# A minibinder for a TetR-family transcriptional regulator

The target, a TetR-family transcriptional regulator from Oxalobacteraceae: MAKPNVKEQIVTAGMTLFHSKGFNATSVQDITDAAGVPKGSFYNHFASKEELGVEVLQRYADQAGEIGALLGASSLPPRAWLRGYFGKLVESNVASAFDAGCMLGNFSTELSNQSPAIRNQARQSFAAMAKMLEDVIAQGQRDGSIGNAQPAPALANFTADAWQGAVLRAKAEKDRAPLDRFVAMVLDRILV

The starting design, a 64-residue minibinder: SEEEHFRLVDEAEAIAEKQAKARAKELGLVEGTPEYENFVKNDTDKTAEKIIPKLKAEEEAKKQ

This is the structural model for those sequences.
């Protein structure tokens, strides 16, 4: 007789709306309407929209890690893993017609000056995603499939940063060309 | 109680929205414009999250 997990309904609605509309453009009422719950239910689980934003951002980063884990289970060589990972991200951008972009990048630009809590979660999420890339790049350096001798952390951070720039531009241009350019330059020239 | 929680949240939201609309008028924002609607939505949320714990504390104090 208990309803489906109300907290999860709120998080799902928040994630969808924050990703598509932005944090400040999304009200608590928008979230509860989308979740099909009363506004009081929101405040049972979250003291503020900011607290939900932290949770949503954390979960967004966890989803990226799940993609990485699935690719790791396929025993892909490092460069194939990287191409598969960013290929999934390109598909996600195409599916949203380049409207949504990357929630981590979006939150960082919208909220880093407004919310220390969101800024701190974004910092941690960026670091976690960079570390995932670093581990794969380092593996490629060890097995010789990635010949670039720059430190793996530097290559990973550059790659993550370049991806954010490519997504930002793809969103503005409504076109996949910046993402395809990222893949070609980074994976076929820099990480070789 | 759960019923008390929902009642206090509804009360807080009503107070917050009224205050947000008053502030929007003070800032010269025009009802029906995107600027007005965005301001009121955001200001209501910020205000409500401050009012809710105050109303809960007042309600708890009445029980003492």

The site lies near the target's N-terminus, and the binder covers it with two helices. From helix 1, His5, Phe6 and Val9 gather around target Gly40, where the lack of a side chain lets them approach the backbone closely. His5 hydrogen-bonds to that backbone and to target Asn44, and both His5 and Val9 lean on target Tyr43. Binder Glu13 forms a salt bridge with target Lys39 and a hydrogen bond with Tyr43.

From helix 2, Lys41 lies against target Ser27 and pairs with target Asp30, while Asn42 and Asp45 hydrogen-bond to the target backbone at Asn24 and Val28, respectively. Binder Glu49 rests on target Ser48, and binder Ile52 on target Tyr43.

Nothing here is measured in the lab; structures and outcomes alike are computed. Each design is made from, and compared with, the best one so far, which we call the template.

## 1. V9Y/D45V

The predicted binding outcome for V9Y/D45V, relative to the starting design, is a large loss. In the template, Val9 fits against target Gly40 and Tyr43, and Asp45 bonds to the backbone of target Val28. The variant cannot be placed reliably, so there are no new contacts to read. Tyrosine may crowd the first spot and a valine side chain cannot hydrogen-bond at the second, but we cannot divide the blame.

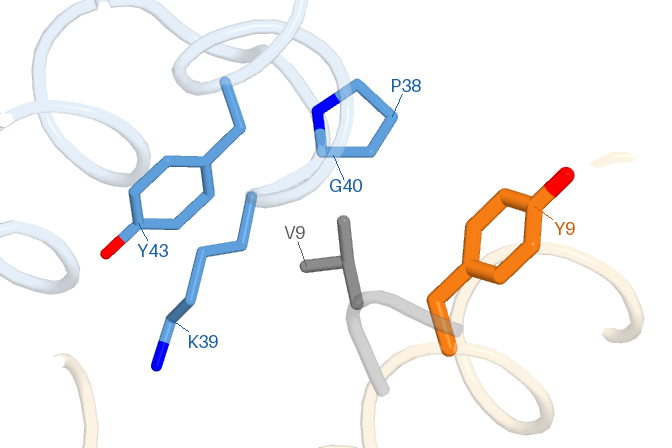
V9Y laid onto the template's pose near target Pro38, Lys39, Gly40 and Tyr43, with the old side chain gray, the new one orange and target residues blue. Only one of the repeated predictions is pictured each time, with dashes for its possible hydrogen bonds; the discussion ignores those that don't recur across predictions.

## 2. F6T/V9Y

The F6T/V9Y variant is predicted to bind the target less well. Thr6 keeps the phenylalanine's contact with target Gly40, adds Pro38 and hydrogen-bonds to Asn44. Tyr9 extends the valine's footprint to target Asn44, and binder Glu2, Asp10 and Glu13 also gain contacts. However, His5 loses its bond to the target Gly40 backbone and its packing against Tyr43 and Asn44. A well-seated histidine may be worth more than all these additions.

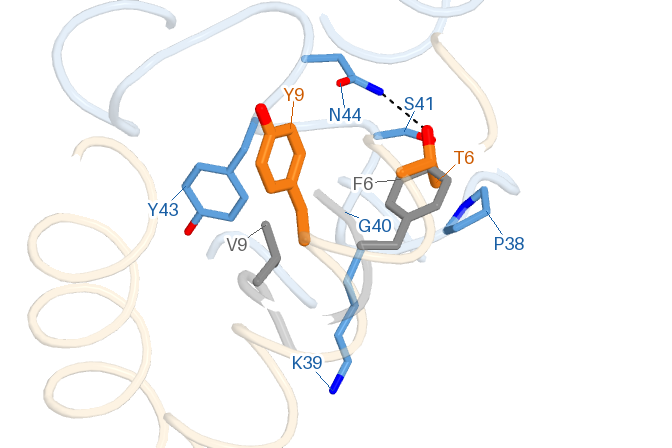
F6T/V9Y beside the target stretch from Pro38 to Ser41, with Tyr43 and Asn44.

## 3. D45N

With D45N on the binder, computed affinity falls far below the template's. Asp45 bonds to the backbone of target Val28, whereas the asparagine variant has no dependable binding mode. The two side chains are nearly the same size, which points to the carboxylate itself, plausibly as a strong acceptor for a backbone NH.

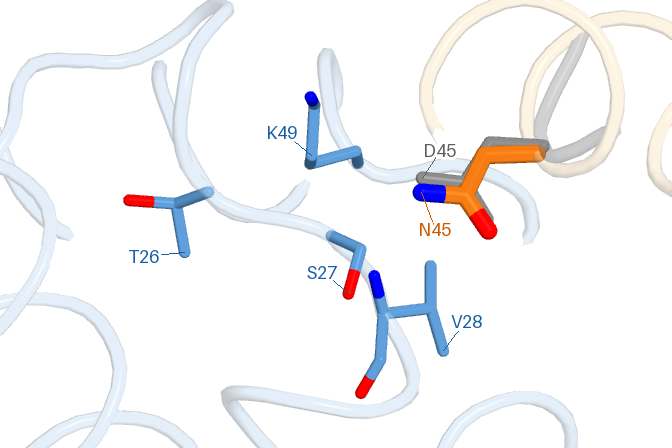
D45N laid onto the template's pose, with target Thr26, Ser27, Val28 and Lys49.

## 4. D45M

In the model, D45M hurts binding badly. Methionine could in principle offer target Val28 a hydrophobic partner, but it cannot reproduce the aspartate's hydrogen bond, and the binder's position becomes uncertain. This spot seems to need a short, charged group.

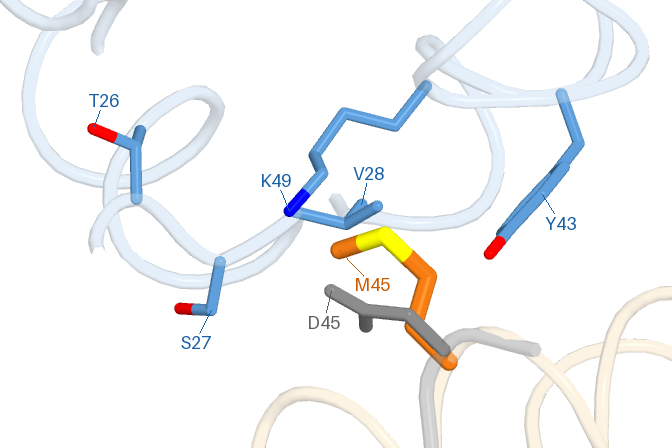
D45M superposed on the template's pose, with target Thr26, Ser27, Val28, Tyr43 and Lys49.

## 5. V9I

It seems from the prediction that V9I, placed in the template, is unfavorable to binding. Isoleucine adds just one carbon to the valine that meets target Gly40 and Tyr43, yet no trustworthy complex emerges. The likely reading is that there is little spare room so close to the target's backbone.

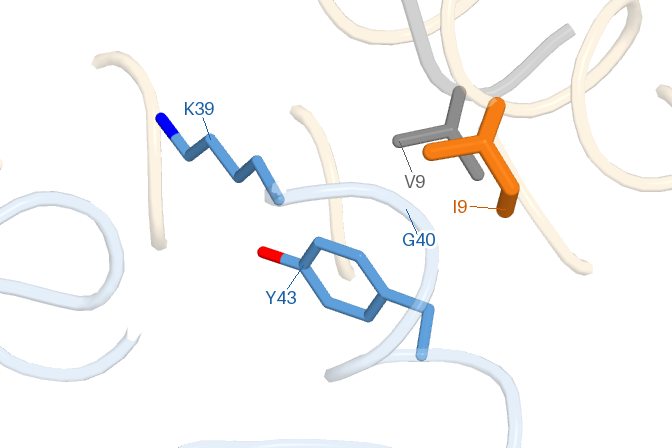
V9I with target Lys39, Gly40 and Tyr43.

## 6. E2Q

For E2Q, the predicted outcome against the template is a gain. Binder residue 2 only grazes target Asn44, whether as glutamate or glutamine, so its contacts do not explain the result. Removing a negative charge from the binder's acidic N-terminus could matter, though that is conjecture. E2Q is carried forward in the new template.

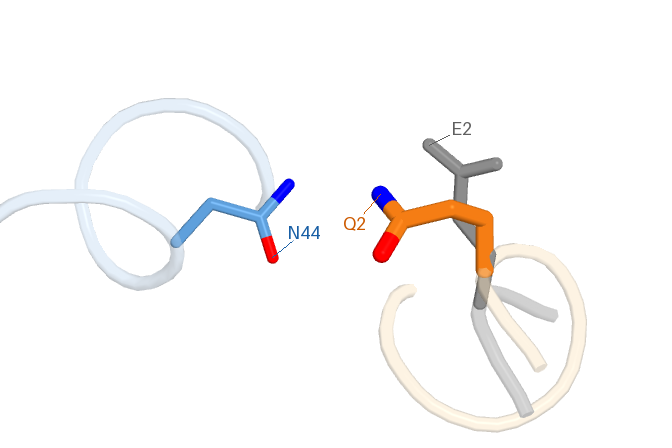
E2Q next to target Asn44.

## 7. N42S/E49N

The N42S/E49N variant is expected to bind far worse. In this template, Asn42 just brushes target Asn24 and Lys49, and Glu49 sits against target Ser48. Both mutations shorten a helix 2 side chain and one removes a charge. Either could be responsible, and the modelled complex is too uncertain to say which contacts survive.

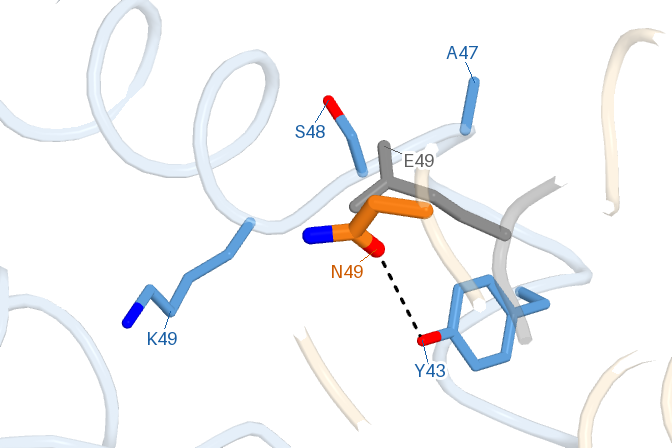
E49N with target Tyr43, Ala47, Ser48 and Lys49.

## 8. F6E

Putting F6E on the binder decreases predicted affinity. The template's Phe6 covers target Pro38 and Gly40. Glutamate stays on Gly40 and hydrogen-bonds to its backbone, and binder Glu49 picks up a bond to the backbone of target Lys49, but the proline contact disappears. Aromatic rings sit well against proline, and the new polar bonds probably fail to repay that loss and the cost of desolvating a carboxylate.

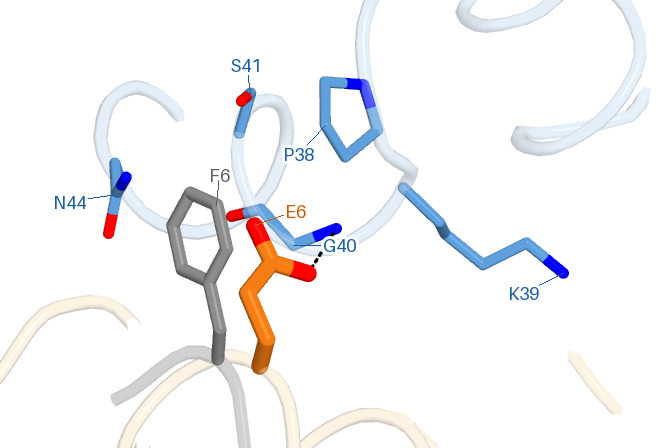
F6E among target Pro38, Lys39, Gly40, Ser41 and Asn44.

## 9. E49K

When binding is computed for E49K, the mutation hurts it severely. Glu49 lies on target Ser48, and with lysine there the binder finds no convincing placement. Target Lys49 is next door, so reversing the charge may turn attraction into repulsion.

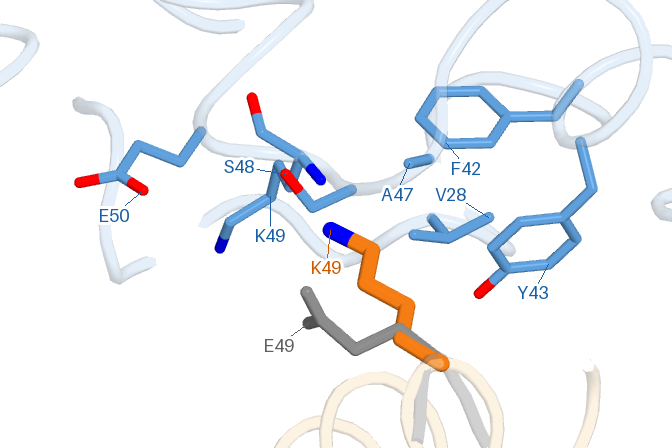
E49K laid onto the template's pose, with target residues including Tyr43, Ser48, Lys49 and Glu50.

## 10. H5W/D45M

Placed in the template, H5W/D45M appears strongly unfavorable to predicted binding. It replaces the side chains that bond to the target backbone at Gly40 and Val28, and leaves the docking unresolved. D45M was already very damaging alone, so we learn little about the tryptophan.

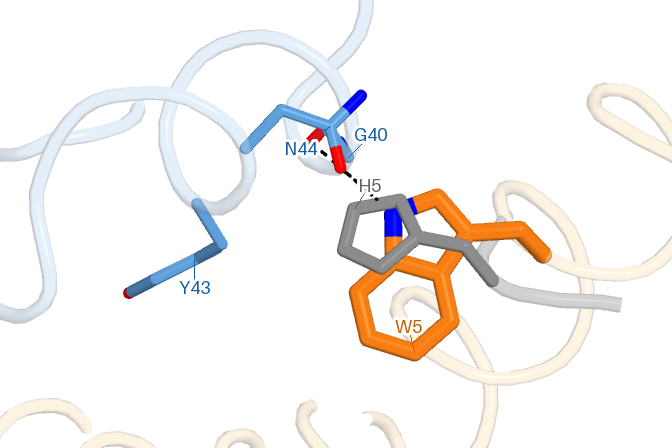
H5W with target Gly40, Tyr43 and Asn44.

## 11. Q2N/V9L

The modelled outcome for Q2N/V9L is a heavy loss relative to the template. Gln2 only skims target Asn44, while Val9 nestles among target Lys39, Gly40 and Tyr43. The variant gives no reliable geometry. Leucine is the likelier culprit, since every design that enlarges residue 9 has fared worse, but its effect is not isolated here.

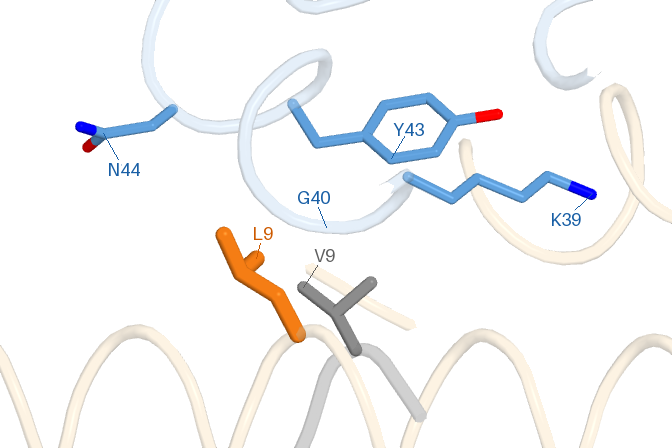
V9L with target Lys39, Gly40, Tyr43 and Asn44.

## 12. K41N/I51L

The K41N/I51L variant is predicted to bind the target better. Asn41 keeps the lysine's contact with target Ser27 but gives up the salt bridge to Asp30. Binder residue 51 makes no persistent contact with the target before or after. An exposed salt bridge is often worth little, and leucine favors a helix more than isoleucine does, but the contacts do not account for the gain. Both mutations enter the template.

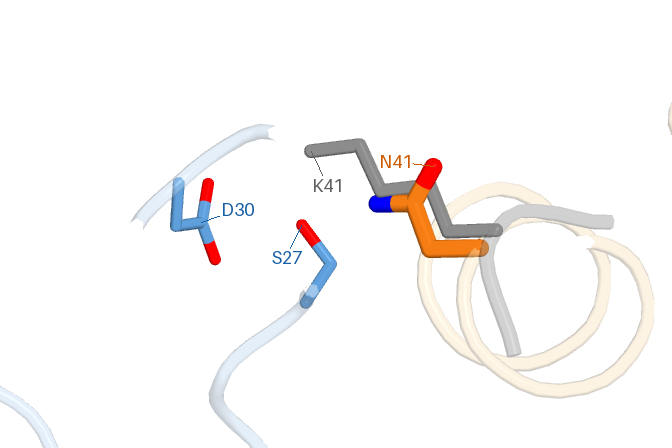
K41N with target Ser27 and Asp30.

## 13. E49Q

With E49Q on the binder, predicted affinity drops sharply. Gln49 retains the glutamate's contact with target Ser48 and adds both packing and a hydrogen bond to target Tyr43, so the contacts alone would suggest the opposite. Asparagine, lysine and glutamine at this position all remove a negative charge, and all appear in much poorer designs. That suggests the charge matters, perhaps through attraction to target Lys49.

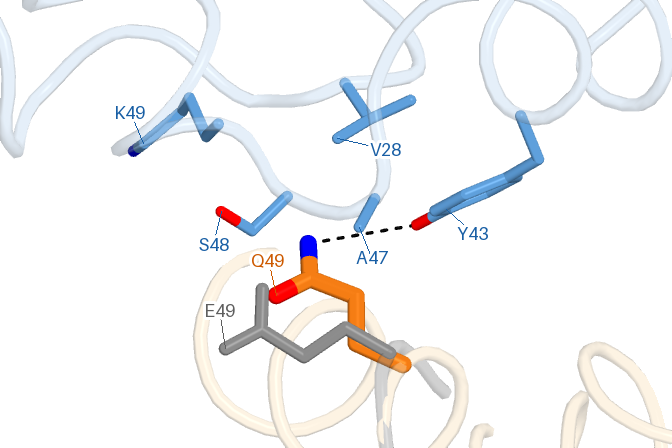
E49Q with target Val28, Tyr43, Ala47, Ser48 and Lys49.

## 14. H5L/N42H

Modelling H5L/N42H shows it hurting binding greatly. The template's His5 bonds to target Gly40 and Asn44, and its Asn42 to the backbone of target Asn24. Leucine has no polar group to stand in for the imidazole, and histidine at 42 is bulkier than asparagine. With no credible arrangement of the complex, either explanation remains possible.

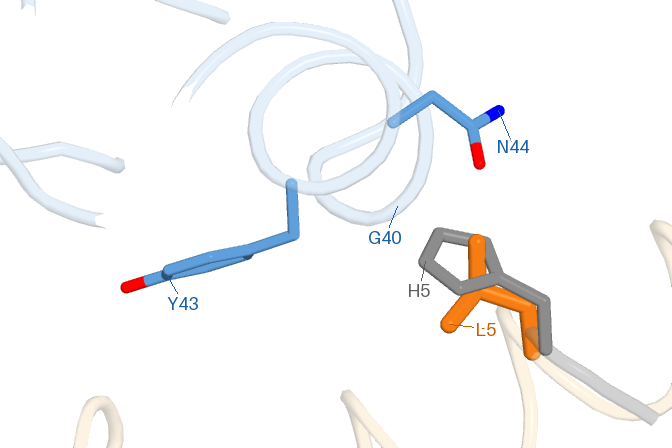
H5L with target Gly40, Tyr43 and Asn44.

## 15. E13Y/A48S

By prediction, E13Y/A48S seems favorable to binding when placed in the template. Glu13 there lies along target Lys39 and forms a salt bridge with it. Tyr13 loses the ion pair but keeps the packing, and it also leans on and hydrogen-bonds to target Tyr43. A phenol ring plausibly suits the lysine's aliphatic stem and the neighboring aromatic. Binder residue 48 is only in glancing contact with target Tyr43 as either alanine or serine, so Tyr13 offers the more visible explanation, though the two are not tested apart. Both are kept.

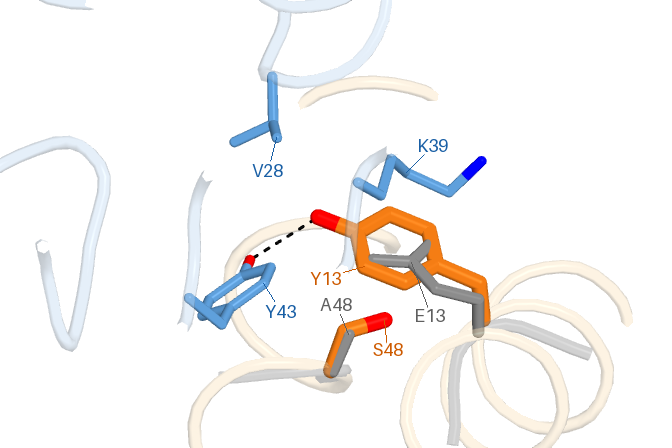
E13Y/A48S with target Val28, Lys39 and Tyr43.

## The final design and what the target wants

The best design is design 15, which carries E2Q/E13Y/K41N/A48S/I51L and is predicted to bind far better than the start, with a confidently modelled interface.

Its sequence: SQEEHFRLVDEAYAIAEKQAKARAKELGLVEGTPEYENFVNNDTDKTSEKLIPKLKAEEEAKKQ

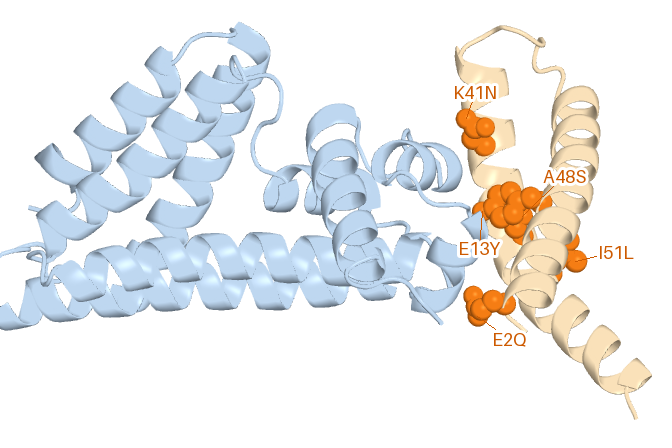
The whole final complex, target pale blue and binder pale orange, with side chains that differ from the start as orange spheres.

The predictions favor a binder that grips the target's backbone from both helices, with His5 at target Gly40 and Asp45 at target Val28. The case for Asp45 is firmer, because His5 is only ever mutated alongside another residue. The same caveat applies to Asn42, which in the final model bonds to the target's Asn24 backbone and to its Lys49. Binder position 49 fares best as glutamate, apparently for its charge.

Around target Pro38, Lys39, Gly40 and Tyr43, the predictions favor close nonpolar packing, with an aromatic ring at binder position 6 and a small valine at 9. Binder Ile52 also meets Tyr43 but is untested. At the margins, neutral residues do well: Gln2, which ends up hydrogen-bonded to target Asn44, and Tyr13 and Asn41, each introduced with a partner mutation. Neither starting salt bridge appears necessary.

The changes to avoid are enlarging residue 9, putting a polar side chain at 6, and removing the carboxylate at 45 or 49, even when the replacement appears to add hydrogen bonds.